A binder for this site on the toluene tolerance protein of Zavarzinia compransoris has to cover a chemically mixed surface. Acidic side chains lie among aromatic and aliphatic ones, with arginines close by. Burying the oily patches is generally favorable, but any charge buried with them needs a partner to replace the water it loses.

The target sequence is: MMQWNPWQALPVPKTAGRAACWLAFAMAIAAGPAAHATPGPEQAIAYVRAEAAEGIGILGDARLTPDQRREKFRTFLMAALDVKAIGQYVCGSYWAKAGDDQRTRFYAVFEGALLRTYIDLLDDYSGQSVDVSEAKAAGDIMVVTTSVTGGSSQDTRSLDWEVLESGRTLKLFDIVVDGVSTTDTTREDYLAVLRQAGGDLDALIARLPPATP

The starting design, a helical minibinder of 74 residues, is: MPSRRERLLRRLRRALGLDPDVPDDEVIEAYEDRVRRRQRNLADFDDDDEEGRRGKERARYFSQQFEAVLEALA

Co-folded model of the target and the binder:
Amino acid sequence: MMQWNPWQALPVPKTAGRAACWLAFAMAIAAGPAAHATPGPEQAIAYVRAEAAEGIGILGDARLTPDQRREKFRTFLMAALDVKAIGQYVCGSYWAKAGDDQRTRFYAVFEGALLRTYIDLLDDYSGQSVDVSEAKAAGDIMVVTTSVTGGSSQDTRSLDWEVLESGRTLKLFDIVVDGVSTTDTTREDYLAVLRQAGGDLDALIARLPPATP
Amino acid sequence: MPSRRERLLRRLRRALGLDPDVPDDEVIEAYEDRVRRRQRNLADFDDDDEEGRRGKERARYFSQQFEAVLEALA
């Protein structure tokens, strides 16, 4: 009995490559977009400890000039935050109505706006120690609660780190500072603009600082 | 050593941007208002949207934390 392989498209008949391509495509679609696992609590705690140590280390590095510290902290935040997931969330149902060009232009300005929000939120903090108190799931997000104690002020702040799986890595959906969600505060602000503009994403883009340099 | 209630009210004042002198009941009301506004904004999602499901799960988490906060303040 002759065995015919439909995915030998490169040197073989066109239908073999197309059949293999469609089967692989269908399997990838069914597995990839539908599979969202919640990070395990121990994995999320280890991730948060590592990210907290890096962030505090940058903010407290006396060898850096203020500009170097800001740039390193910006790079750290951009790598840690799931900017695409946050961006979709903060636009609500209006995201689905936006065109691809609008979405691309939104991300180009949103990354800088989100970074500035977090720098303003965290820049005055000089914490020296981080205590993890618990990890608790909220759907596909593992929330890691930490207590961060400042140096000279002895003030304690509570940070809840919302950890999700993004591809093969962990990323942050939110850092909730002293009980106030940054991501949901941003969503409140953006939805107010979008509702007044009839859902036009360009109106929101125009309100954000331009993507520079 | 500050009580659990005192530490919680201090955290709420910081999170809400309130002056340390704001009375406790005004802090609690401001927190309740923030939670109600967040919940109203979740109505913008479709039930089957992935971001809508994430929003509802996060809202459930925040509501549980909010109820625990109110009980700790009682």

Every structure and every verdict on binding here comes from computation, not from measurement. Each mutant is built on the running best and compared with it.

## Mutant 1: Positions 38, 44 and 57

With R38K, D44I and E57I, computed binding goes down sharply. In the starting design, binder Arg38 and Asp44 form salt bridges with target Asp184 and Arg195, respectively, while binder Glu57 rests against target Gly139. Isoleucine cannot keep a salt bridge, and lysine offers fewer hydrogen bonds than arginine. Either could matter, but the mutant cannot be placed reliably, so the cause stays open.

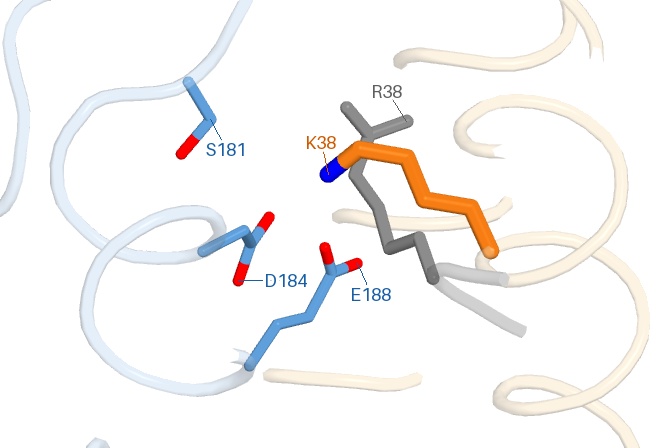
R38K near target Ser181, Asp184 and Glu188, with the old side chain gray, the new one orange and target residues blue. Dashes in these pictures mark polar contacts in a single prediction; the description keeps to bonds found in a majority of the models.

## Mutant 2: Positions 15 and 41

A15G with N41M ranks about level with the start, which remains the running best. Binder Ala15 lies against target Val180, whereas glycine only grazes it and Val177. Binder Met41 gives up asparagine's hydrogen bonds to target Arg195 and the Arg187 backbone, leaning on Arg187 and Glu188 instead. New contacts from binder Arg10 and Arg11 may offset these losses.

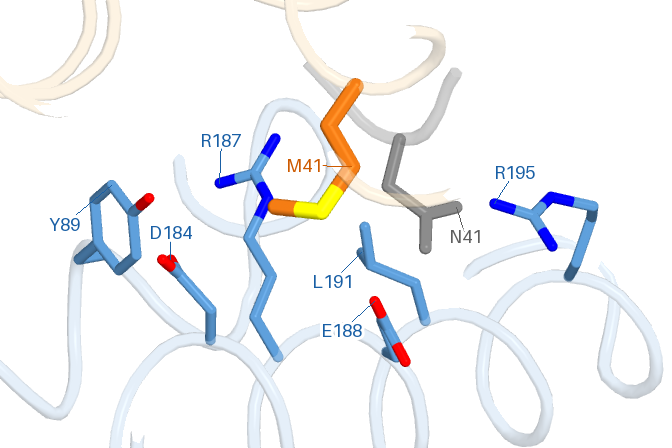
N41M near target Arg187, Glu188, Leu191 and Arg195.

## Mutant 3: Positions 45 and 61

F45W and Y61E leave computed binding essentially unchanged and are not kept. The binder shifts: its Phe45 touches target Tyr89, Gly92 and Arg187, while the larger Trp45 meets Ala85, Tyr89 and Phe173. Binder Glu61 keeps tyrosine's contact with target Ala138, but trades Val143 for a hydrogen bond to the Gly139 backbone. Binder Arg38 gains salt bridges as Asn41 loses its hydrogen bonds, suggesting an even exchange.

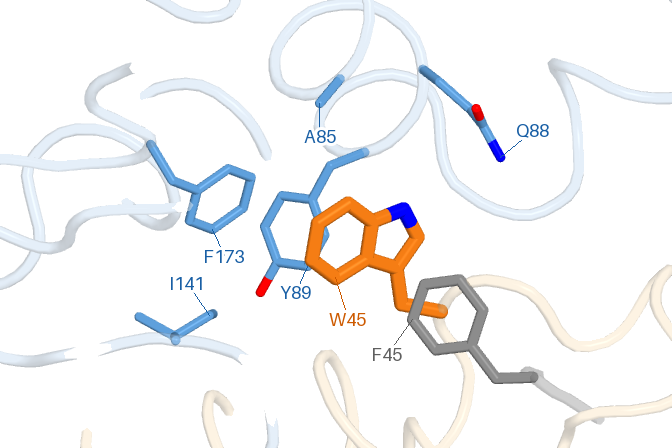
F45W near target Ala85, Tyr89 and Phe173, with the old binder laid onto the new pose.

## Mutant 4: Position 54

R54L alone gives a poorer predicted binder. Binder Arg54, in helix 3, does two jobs: it lies along target Ile141 and Phe173, and its charged tip pairs with Asp140. Leucine is oily but shorter and uncharged. No dependable pose emerges, so the likely need for reach and charge is an inference from arginine's contacts.

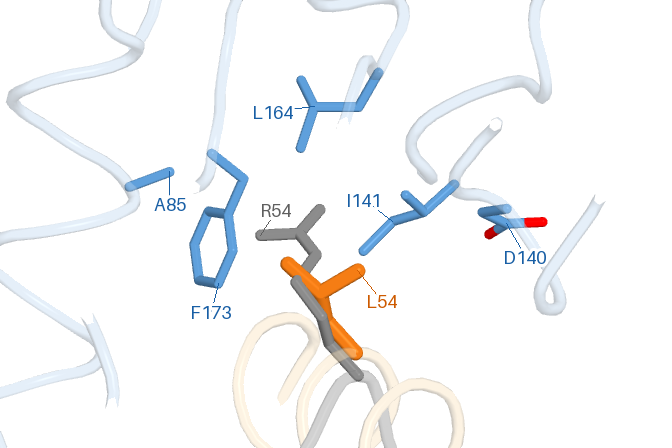
R54L near target Asp140, Ile141 and Phe173.

## Mutant 5: Positions 44 and 45

The mutant carrying D44H and F45D ranks worse. It removes the acid that pairs with target Arg195, and puts a carboxylate where the binder's loop lays a ring against target Tyr89, Gly92 and Arg187. Tryptophan was tolerated at 45 in mutant 3, so losing the ring may be costly, but the pose is uncertain and the swaps cannot be separated.

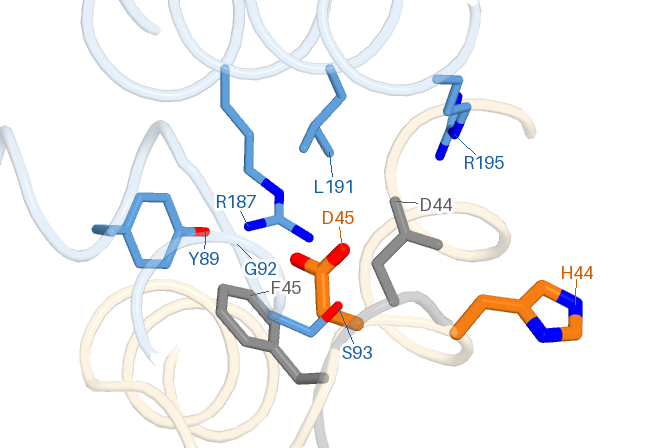
F45D and D44H near target Tyr89, Arg187 and Arg195, with the mutant laid onto the earlier design's pose.

## Mutant 6: Positions 15 and 61

Computed binding goes down with A15M and Y61F. Methionine adds bulk where binder Ala15 meets target Val180, and phenylalanine removes the hydroxyl from the binder ring beside target Ala138 and Val143. Crowding at 15 or lost polarity at 61 is conceivable, but without a trustworthy pose the contacts settle neither.

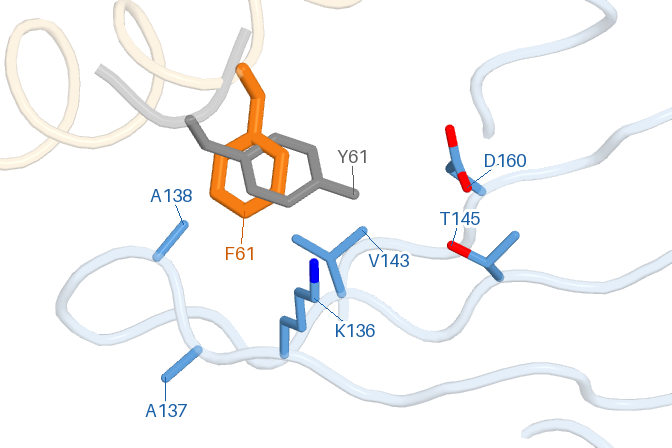
Y61F near target Ala138, Val143 and Asp160.

## Mutant 7: Position 62

F62W makes a better predicted binder and becomes the running best. Binder Phe62, in helix 3, touches target Val176 and Ser181. Tryptophan keeps Val176, extends to Asp160 and hydrogen-bonds to Glu162, although binder Arg58 loses its hydrogen bond to target Ser181. Indole probably suits this partly oily, partly acidic strand surface because it combines a broad ring with an NH donor.

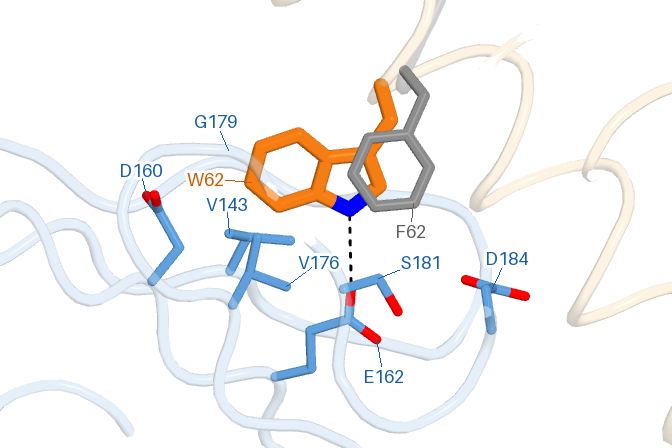
F62W near target Asp160, Glu162, Val176 and Ser181.

## Mutant 8: Positions 11, 15 and 54

R11E, A15D and R54K together rank far worse. In the running best, binder Arg11 pairs with target Asp178, and Ala15 sits against Val177 and Val180. The swaps would therefore set acid against acid and charge against valines. Binder Lys54 keeps the charge that target Asp140 attracts, but lacks arginine's flat tip. These are plausible liabilities only, since the complex is not modelled with confidence.

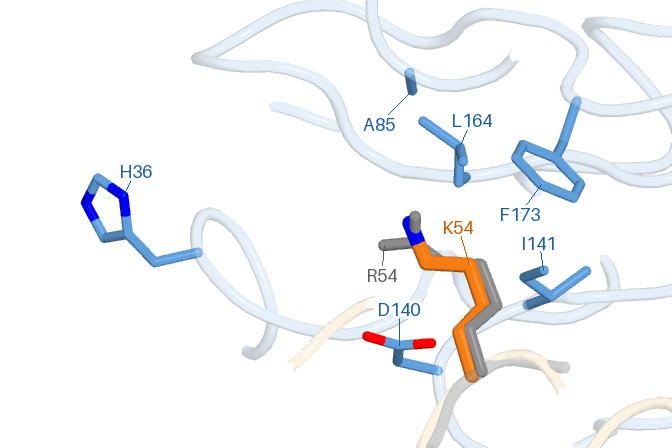
R54K near target Asp140, Ile141 and Phe173.

## Mutant 9: Position 51

E51L makes no real difference to computed binding and is left behind. Binder Glu51 touches target Gln88 and Tyr89, while leucine touches only Gln88. The glutamate has no salt bridge to the target to lose, and leucine finds no new surface, which may explain the indifference.

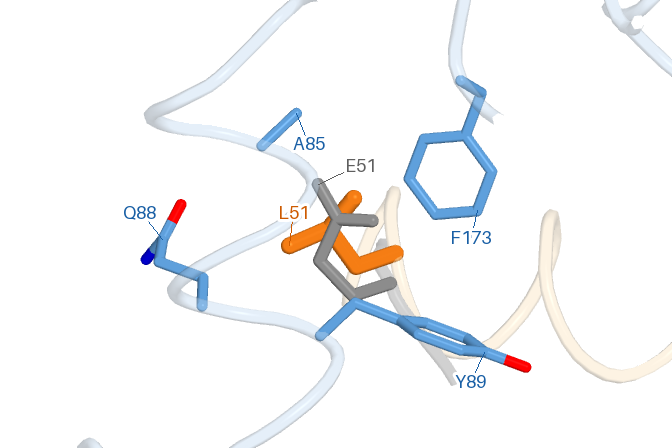
E51L near target Gln88 and Tyr89.

## Mutant 10: Positions 15, 34 and 55

Computed binding goes up greatly with A15G, R34Y and G55F, and this mutant becomes the running best. Binder Gly55 hardly reaches target Tyr89, but phenylalanine rests against both Tyr89 and Phe173, apparently filling an aromatic gap. In helix 2, binder Tyr34 keeps arginine's contact with target Val180 and exchanges a hydrogen bond to Thr185 for one to the Ser181 backbone.

Binder Gly15 merely brushes the loop around target Asp178, while binder Arg14 gains contact with Asp178 and hydrogen-bonds to the Thr156 backbone. Binder Arg11 and Asp44 lose salt bridges. The new rings are an attractive explanation, but no swap can be credited individually.

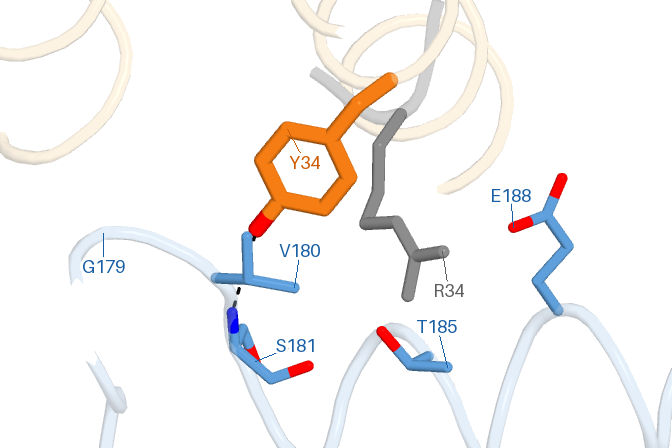
R34Y near target Val180, Ser181 and Thr185.

## Mutant 11: Positions 12, 14 and 34

Combining L12Y, R14D and Y34W yields a much poorer predicted binder. Binder Arg14 pairs with target Asp178 and bonds to the Thr156 backbone, despite the like charge of nearby Arg157. Aspartate holds no lasting contact there. Binder Trp34 still covers target Val180 but loses the bond to Ser181, and Tyr12 meets Gly179 where leucine skimmed Asp178. The lost polar contacts probably outweigh the added ring surface.

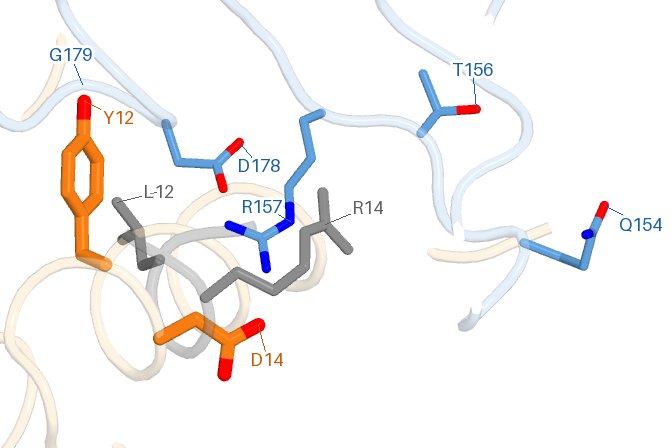
R14D and L12Y near target Thr156, Arg157, Asp178 and Gly179.

## Mutant 12: Positions 51, 58 and 62

With E51N, R58Y and W62H, the design ranks far worse. Binder Arg58 forms salt bridges with target Glu162, Asp174 and Asp184. Tyrosine still hydrogen-bonds to Glu162 and Asp174, but cannot balance their charge. Binder His62 bonds to target Glu162 and Asp184, yet gives up tryptophan's contacts with Val143, Asp160 and Val176. Binder Asn51 adds a bond to target Gln88. Hydrogen bonds seem a poor substitute here for charge pairing and nonpolar burial.

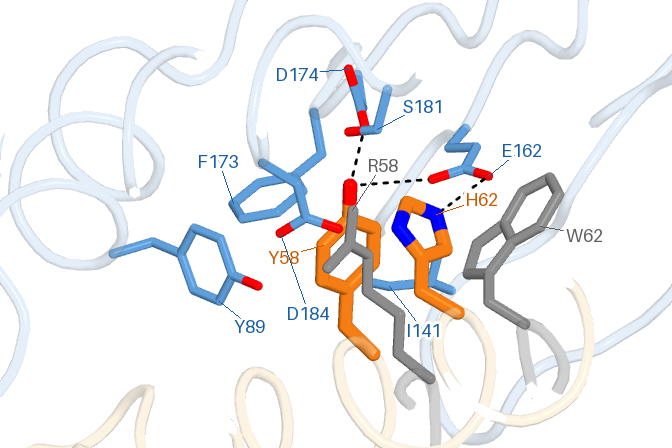
R58Y and W62H near target Tyr89, Glu162, Asp174 and Asp184.

## Mutant 13: Positions 11 and 40

R11M with R40A ranks better, and both swaps are carried forward. Binder Met11 leans on target Asp178 just as arginine does, the salt bridge having already gone in mutant 10. Neither Arg40 nor Ala40 on the binder makes persistent contact with the target. The contacts do not explain this gain.

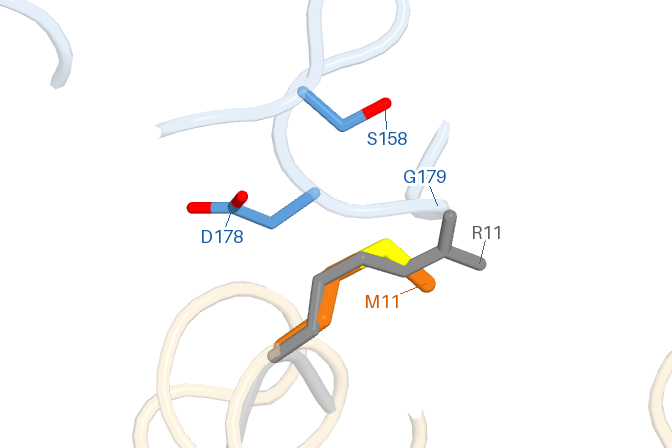
R11M near target Ser158, Asp178 and Gly179.

## Mutant 14: Positions 37 and 58

R37Y and R58E send computed binding down steeply. Tyrosine cannot maintain the salt bridge between binder Arg37 and target Glu188. Glutamate at binder position 58 would face target Glu162, Asp174 and Asp184 with their own charge. Repulsion is a reasonable inference, although no reliable pose is available and both swaps may contribute.

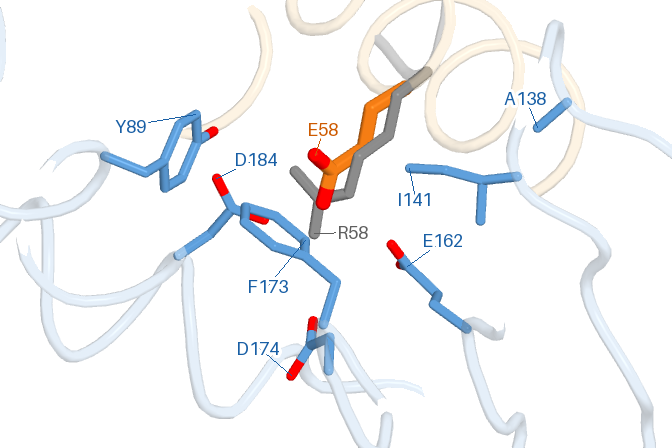
R58E near target Glu162, Asp174 and Asp184, with the mutant laid onto the earlier design's pose.

## Mutant 15: Position 57

E57F ranks about the same and is not adopted. Both side chains at this binder position rest on target Gly139, so the ring appears to find nothing extra to cover. Meanwhile binder Arg38 switches its salt bridge from target Asp184 to Glu188.

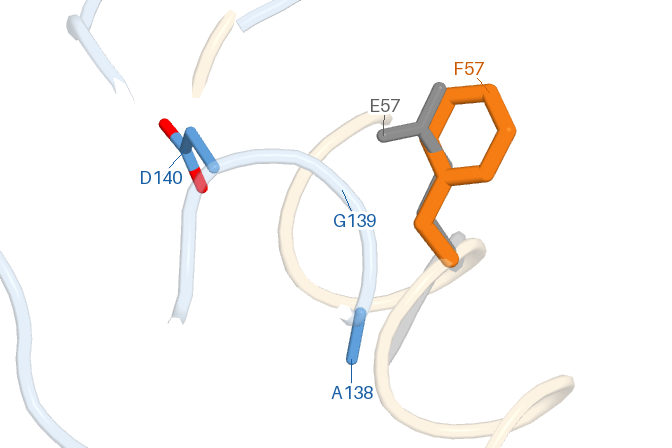
E57F near target Ala138, Gly139 and Asp140.

## What the target asks of a binder

The best design overall is mutant 13, a far better predicted binder than the start, with a confidently modelled interface. It carries R11M, A15G, R34Y, R40A, G55F and F62W.

Its sequence is: MPSRRERLLRMLRRGLGLDPDVPDDEVIEAYEDYVRRRQANLADFDDDDEEGRRFKERARYWSQQFEAVLEALA

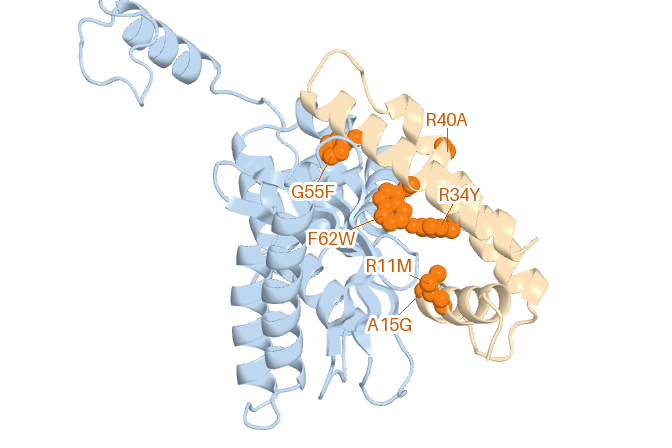
The final complex, with the target pale blue, the binder pale orange and side chains that differ from the start as orange spheres.

The predictions favor a helix 3 that combines arginines with aromatic rings. Binder Arg54 pairs with target Asp140 while lying along Ile141, and Arg58 meets the acidic cluster of Glu162, Asp174 and Asp184. Binder Phe55 covers target Tyr89 and Phe173, and Trp62 covers Val143 and Val176 while donating a hydrogen bond to Glu162. Single swaps support Arg54 and Trp62 directly; the other preferences rest on combined swaps and contacts.

Around this core, the models favor binder Tyr34 at target Val180 and Ser181, a ring at 45 beside Tyr89, and a small residue at 15. Binder Arg14, Arg37 and Arg38 supply partners for target Asp178, Glu188 and Asp184, respectively.

The predictions argue against placing acids opposite the target's acids, removing the charge at binder position 54 or 58, and giving up ring coverage for extra hydrogen bonds. Leucine at 51 and phenylalanine at 57 bring no computed benefit, which suggests that added hydrophobic bulk pays only where it reaches more of the target.